Scientist: The target is YdeE from Bacillales, a predicted transcriptional regulator with an AraC-type DNA-binding domain, though our sequence may cover only one domain of the protein.

The target sequence is MSETKLPDMTVKDLDELKLVGFRVLCAGDDYINEIPKASSRLSARMKEIKRVVSPVHQYGAFVVEGDEDDNDGYWVCVEVEEVEDIPPDMVTLTVPPQKYAVTRHRGNNKKIMDAYDELHRWINEHHYTRLKNQWHIEKFNSWMDAENVDVELYDTISD

The starting design, a 63-residue minibinder, is MISEEIRAAFDKVNDERMARAEEVRKEYEASGGKDPELLEELLILLNMAFLATAFAFSHYKNN

Here is the predicted structure of the unmutated complex.
């Protein structure tokens, strides 16, 4: 990689996130079908969720090395101010306060994978350690148009 | 780095979903824009931001 300036990347400390939505847990090859389905289902059922934070973002949350009964899979959620009267077929996830390396990707959805490659290289170059046993976050600002995706990728790190 | 092989696989799935979405869109319009099952399928197919994430995560779980 060149020594030219990389896309804006930063370190953020986030407070607790309270998330409500759906947990996707399936065979590895099935996530490409099941995650988009869960996201669409969440969008269709948004009005059933109380106390949703405005403006609305869809969140993805996952643990890289998730293999325990309660942290494997991919969560597709919205942020709430408080957990209240959750529909019985939805789940909650409370992400603890954590430190993240963050990049924001705007544009074609095909470039999200490149954005992750660049973020991981930046983390390594700045001598952070990715915490693969902790929650990682994807915060979508825009997700319905493949040419105009706007997503913030949050990789959980330590010094 | 994402390999060219993985990028080609994503591009193929992306193209197939867009082609299917066009078929569903035509069928939905022919129904008078009132078939809720076709609308749901169309919205799932058009959810391309989460497709990209899902593809990356699928690869991750298989490695």
């Amino acid at each position: 990689m060149s020594e030219t300036k990389l896309p804006d990347m930063t370190v953020k400390d986030l407070d607790e996130l309270k998330l409500v939505g759906f947990r996707v847990l399936c065979a590895g090859d099935d996530y490409i079908n099941e995650i988009p389905k869960a996201s669409s289902r969440l969008s269709a059922r948004m009005k059933e969720i109380k106390r949703v934070v405005s403006p609305v973002h869809q969140y993805g949350a996952f643990v890289v090395e998730g293999d325990e009964d309660d942290n494997d899979g991919y969560w597709v959620c919205v942020e709430v101010e408080e957990v209240e009267d959750i529909p019985p077929d939805m789940v909650t996830l409370t992400v603890p306060p954590q430190k993240y390396a963050v990049t924001r990707h705007r544009g074609n959805n095909k470039k999200i994978m490149d954005a992750y490659d660049e973020l991981h290289r930046w983390i390594n170059e700045h001598h952070y350690t990715r915490l693969k046993n902790q929650w990682h976050i994807e915060k979508f600002n825009s997700w319905m148009d493949a040419e105009n995706v706007d997503v913030e990728l949050y990789d959980t790190i330590s010094d | 780095m994402i390999s060219e092989e993985i990028r080609a696989a994503f591009d193929k799935v992306n193209d197939e979903r867009m082609a299917r979405a066009e078929e569903v869109r035509k069928e939905y319009e022919a129904s008078g824009g009132k078939d809720p099952e076709l609308l749901e399928e169309l919205l799932i197919l058009l959810n391309m931001a989460f497709l990209a994430t899902a593809f990356a995560f699928s690869h991750y779980k298989n490695n």

What does the site look like?

Colleague: Target strands supply the aromatics F62, Y74 and F140, along with the acidic E138. One helical stretch contributes I32, P36 and S39, another runs from N109 to H120, and a loop adds W143 and M144. The binder lays its third helix across this site, with its first helix beside target K110 and M113. All structures and binding effects here come from computed models, with nothing measured.

Scientist: How would you characterise the outcome of N47S in the binder?

Colleague: Predicted binding is impaired. In the loop before helix 3, N47 hydrogen-bonds to target S39 and the backbone of P36. Serine merely rests against P36, probably too short to keep those bonds. We stay with the starting design.

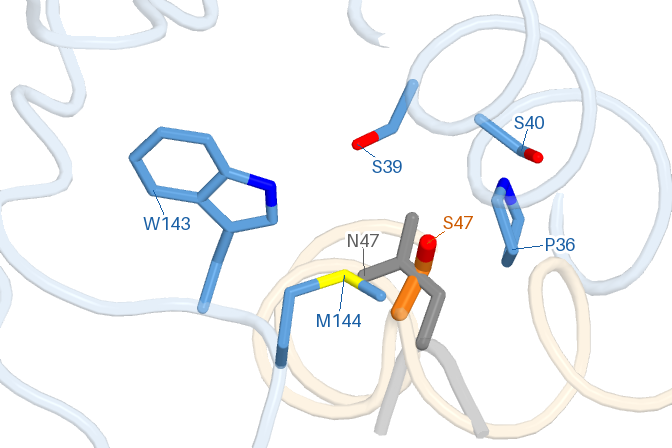
Binder substitution N47S near target P36 and S39, with the old side chain gray, the new one orange and target residues blue. Dashes in these pictures mark polar contacts in a single prediction; the discussion ignores those that don't recur across predictions.

Scientist: Does the F10S variant gain or lose affinity?

Colleague: It loses affinity in the prediction. F10, in binder helix 1, lies against target K110 and M113, whereas serine reaches only M113. The ring likely covers the nonpolar parts of both side chains in a way a small hydroxyl cannot.

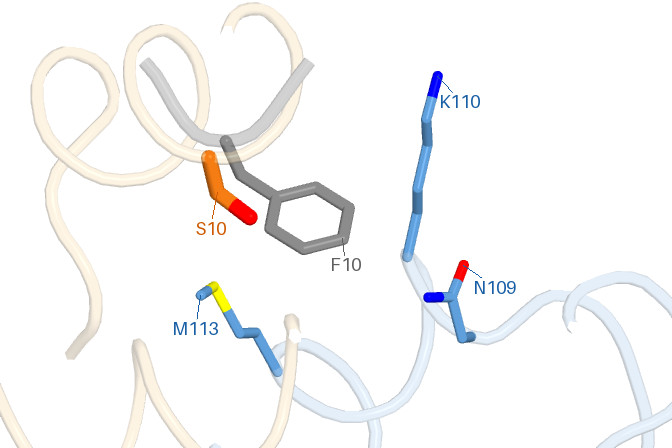
Binder substitution F10S with target N109, K110 and M113.

Scientist: In what direction, if any, would I44Q move binding?

Colleague: Downward, by the model. I44, in binder helix 2, leans on target K37, while glutamine only grazes P36, K37 and S40. Lysine has a long hydrocarbon stem, which may suit a hydrophobic neighbour better than an amide.

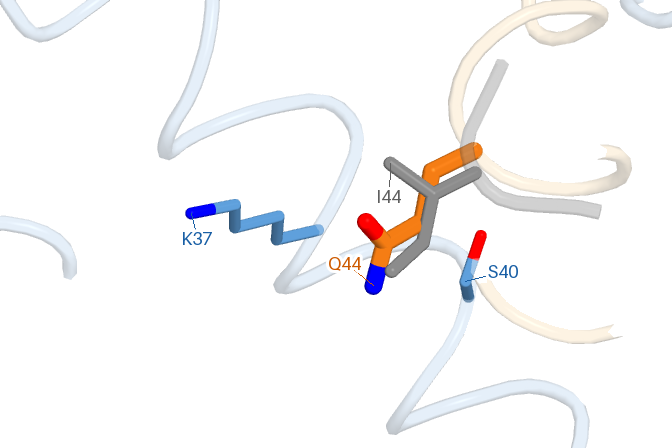
Binder substitution I44Q with target K37 and S40.

Scientist: What happens to affinity with I6L/L46F/N47K?

Colleague: Predicted affinity falls sharply, and the binder cannot be placed with confidence. Beforehand, I6 in helix 1 has no stable target contact, L46 in helix 2 just brushes target M144, and N47 bonds to P36 and S39. Without a reliable structure or separate variants, I can't single out a cause.

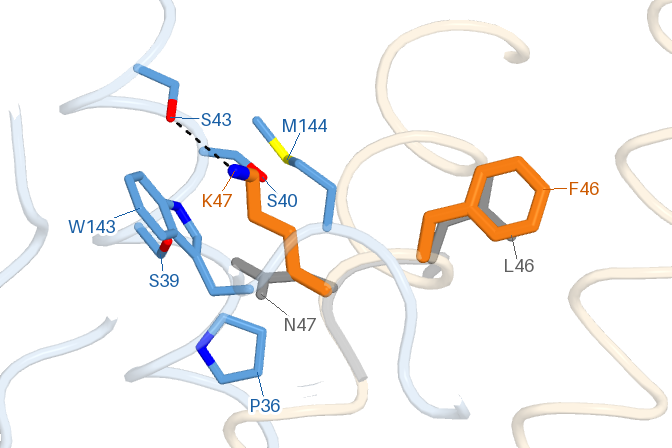
Binder substitutions L46F and N47K near target P36, S39, W143 and M144.

Scientist: Would A56I leave the binder binding any differently?

Colleague: Yes, it is expected to bind more strongly. A56, in helix 3, hardly reaches target M113. Isoleucine meets both M113 and Y116, apparently filling hydrophobic space that a methyl group leaves empty. Binder Y60 also gains contact with target F62. This variant becomes the current lead.

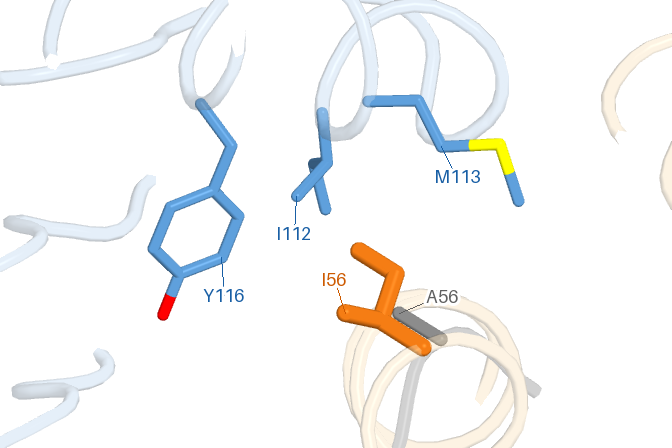
Binder substitution A56I with target I112, M113 and Y116.

Scientist: What outcome does S58H give on that lead?

Colleague: Essentially unchanged binding is predicted. Late in helix 3, serine hydrogen-bonds to the backbone of target G28, and histidine rests against that glycine instead. The exchange seems roughly even, so the current lead keeps serine.

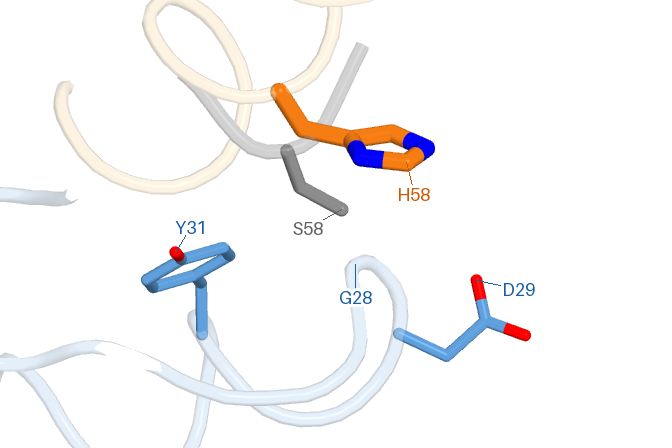
Binder substitution S58H with target G28, D29 and Y31.

Scientist: Does N47S/T53S/S58H gain or lose affinity against the current lead?

Colleague: It gains predicted affinity. In helix 3, T53 hydrogen-bonds to target E138 and touches F140. Serine keeps the E138 bond, leaves F140, and settles against Y74, bonding to it too. S47 gives up target S39 and M144 but stays on P36, and H58 again lies against G28. Elsewhere, binder A54 reaches target Y31, and binder Y60 reaches Y116 and H120.

Scientist: Can we credit T53S?

Colleague: It is a candidate, since N47S alone hurts the starting design and S58H alone is neutral. But T53S is not tested by itself, and the substitutions may depend on one another. All three enter the current lead.

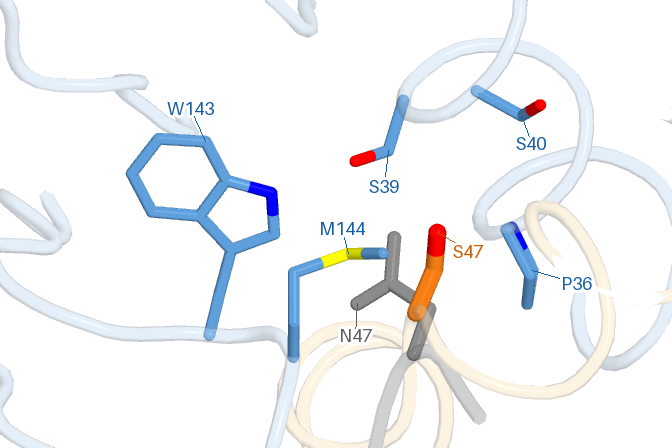
Binder substitution N47S, from the combined variant, near target P36, S39 and M144.

Scientist: Which way, if any, would D11I move binding?

Colleague: Computed binding stays about where it is. Aspartate and isoleucine both touch target K110 from helix 1, which suggests the negative charge here contributes little. D11 stays.

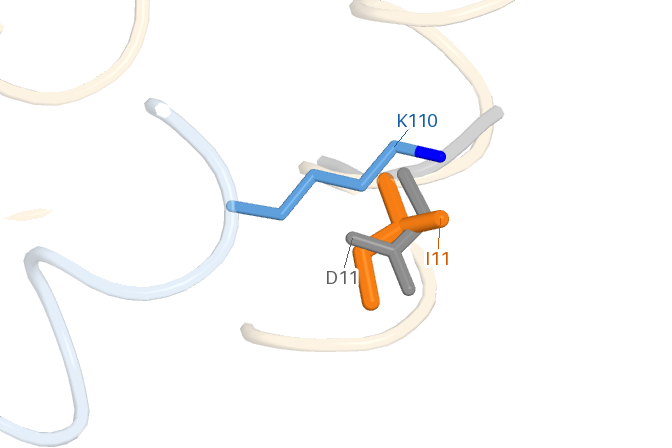
Binder substitution D11I with target K110.

Scientist: What happens to affinity when S47R is introduced?

Colleague: It falls in the model. Serine touches only target P36. Arginine adds S39, S40 and M144, and hydrogen-bonds to S39 and S43. However, binder M48 loses its backbone bond with target W143, and binder F10 and M18 lose target N109 and A146, respectively. The long side chain may gain its contacts by unseating other residues, so we keep serine.

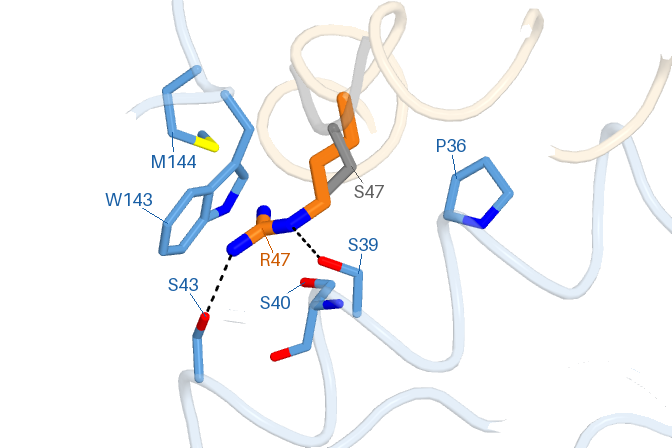
Binder substitution S47R with target P36, S39, S40, S43 and M144.

Scientist: Would R7Y/M48I/A49S bind any differently from the current lead?

Colleague: Yes, far more weakly, by prediction. In helix 1, tyrosine replaces R7's salt bridges to target D114 and D117 with hydrogen bonds. At the start of helix 3, I48 lacks the backbone bond that M48 makes with target W143. S49 keeps alanine's contacts and adds a bond to the W143 backbone, but puts a hydroxyl among nonpolar F140, W143 and V149. Any of these could be costly, and the variant doesn't separate them.

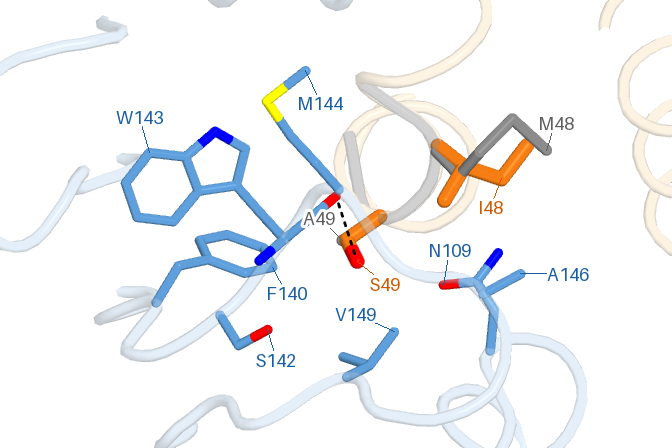
Binder substitutions M48I and A49S near target N109, F140, W143, A146 and V149.

Scientist: How would you describe the outcome of F10E?

Colleague: Modelled binding is severely impaired. In the current lead, F10 covers target N109, K110 and M113. Glutamate keeps only M113 and forms no salt bridge with K110. Binder M48 also loses its backbone bond with target W143. As with serine, the likely problem is losing the broad nonpolar ring.

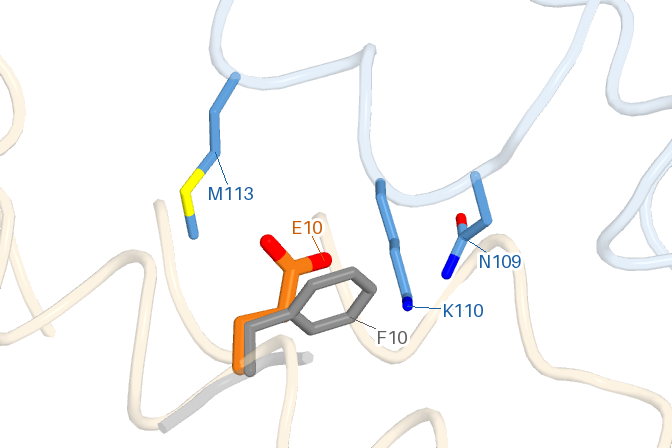
Binder substitution F10E with target N109, K110 and M113.

Scientist: Does I56M gain or lose affinity?

Colleague: It is predicted to lose affinity. Methionine touches target M113 and Y116 just as isoleucine does, so those contacts don't explain it. Perhaps the stiffer, branched isoleucine fits better than a flexible chain. I56 stays.

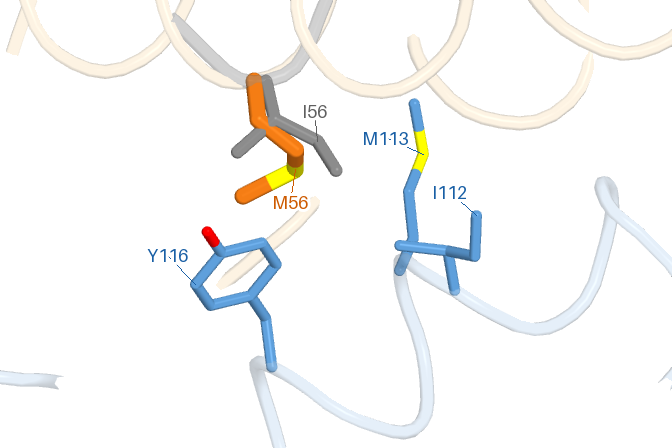
Binder substitution I56M with target I112, M113 and Y116.

Scientist: In what direction would S53E move binding, if at all?

Colleague: Steeply downward, in the prediction. Serine's hydrogen bonds to target Y74 and E138 disappear. Glutamate sits against Y74, E138 and F140, with its negative charge close to that of E138. Repulsion probably adds to the cost of the lost bonds.

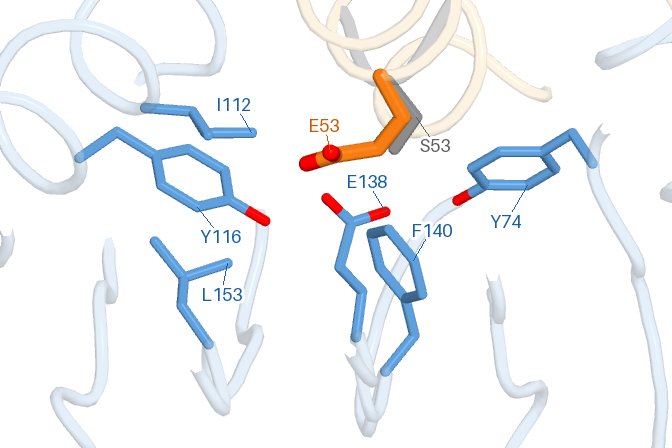
Binder substitution S53E with target Y74, E138 and F140.

Scientist: And what happens to affinity with S53L?

Colleague: Predicted affinity drops heavily. Leucine touches target E138 and F140 but cannot replace serine's hydrogen bonds. Binder M48 and A49 also lose their backbone bonds with target W143. Since an uncharged residue fares badly too, I infer that this spot suits a small hydroxyl able to partner E138.

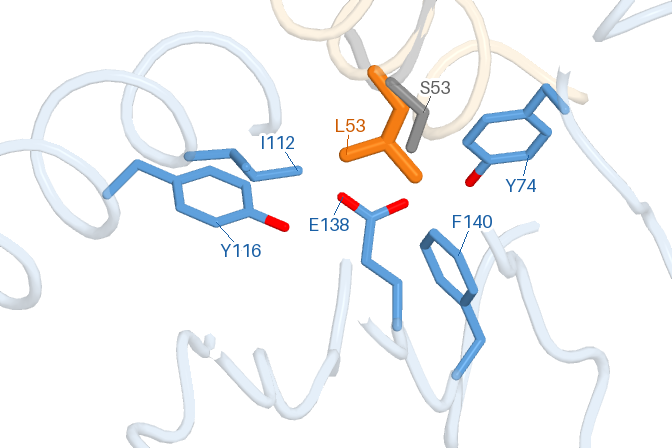
Binder substitution S53L with target Y74, E138 and F140.

Scientist: Would N14Q make any difference to binding?

Colleague: Yes, stronger binding is predicted. N14, in helix 1, hydrogen-bonds to target N109. Glutamine keeps that bond and also lies against K110, plausibly thanks to its extra methylene. Binder L43 and M48 gain contact with target M144, and the backbone of binder A49 bonds to N109, although S53 loses its bond to Y74. This becomes the current lead.

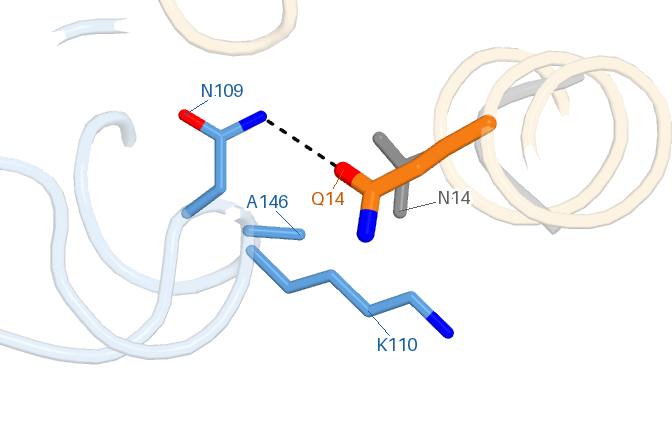
Binder substitution N14Q with target N109, K110 and A146.

Scientist: What is the outcome of R7I/F50I/L51Y?

Colleague: Predicted binding is greatly impaired, and no trustworthy complex emerges. In the current lead, R7 forms salt bridges with target D114 and D117, and L51 in helix 3 touches I32. Its neighbour F50 nestles among target I35, S39, Q58, Y74, V76, F140 and W143. Isoleucine can supply neither arginine's charge nor phenylalanine's ring, but the blame can't be divided among the substitutions.

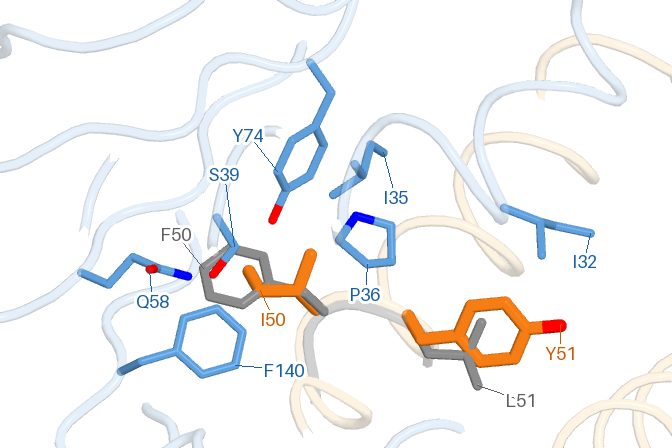
Binder substitutions F50I and L51Y near target I32, I35, Y74 and F140.

Scientist: Does S47I gain or lose affinity?

Colleague: It loses a great deal of predicted affinity. Isoleucine keeps serine's contact with target P36 and adds S40 and M144. Yet binder L43 and L46 come off M144, and binder R17 loses its bond to the backbone of target I32. As with arginine, added bulk in this loop seems to disturb contacts elsewhere.

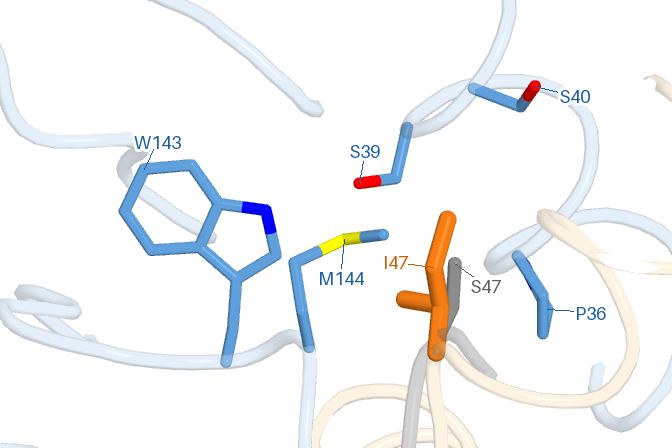
Binder substitution S47I with target P36, S40 and M144.

Scientist: Which design comes out best overall?

Colleague: The one carrying N14Q/N47S/T53S/A56I/S58H. Its predicted binding is far better than the starting design's, and its interface is modelled with confidence.

Its sequence is MISEEIRAAFDKVQDERMARAEEVRKEYEASGGKDPELLEELLILLSMAFLASAFIFHHYKNN

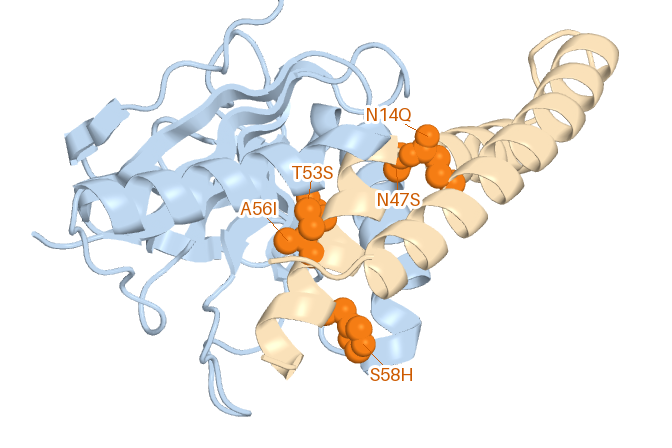
The whole final complex, with the target pale blue, the binder pale orange and side chains that differ from the start as orange spheres.

Scientist: So what does this target want from a binder?

Colleague: The predictions favor a largely hydrophobic helix 3, with binder A49 against target F140 and W143, F50 beside Y74 and V76, and F57 against Y31 and F62. That rests mainly on contacts, as none of those residues is varied alone. Single substitutions support a small hydroxyl at binder 53 for target E138, and isoleucine over alanine or methionine at 56 for M113 and Y116.

Around that core, they favor binder F10 over target K110 and M113, Q14 reaching N109 and K110, and I44 against K37. The best model also retains binder R7's salt bridges to target D114 and D117, and the backbone bonds from binder 48 and 49 to target W143. Binder positions 11 and 58 tolerate the alternatives tried.

They argue against small or charged polar replacements for F10, glutamine at 44, glutamate or leucine at 53, and arginine or isoleucine at 47. Serine at 47 is favored only in its combination, so that loop is best judged by how the whole binder sits.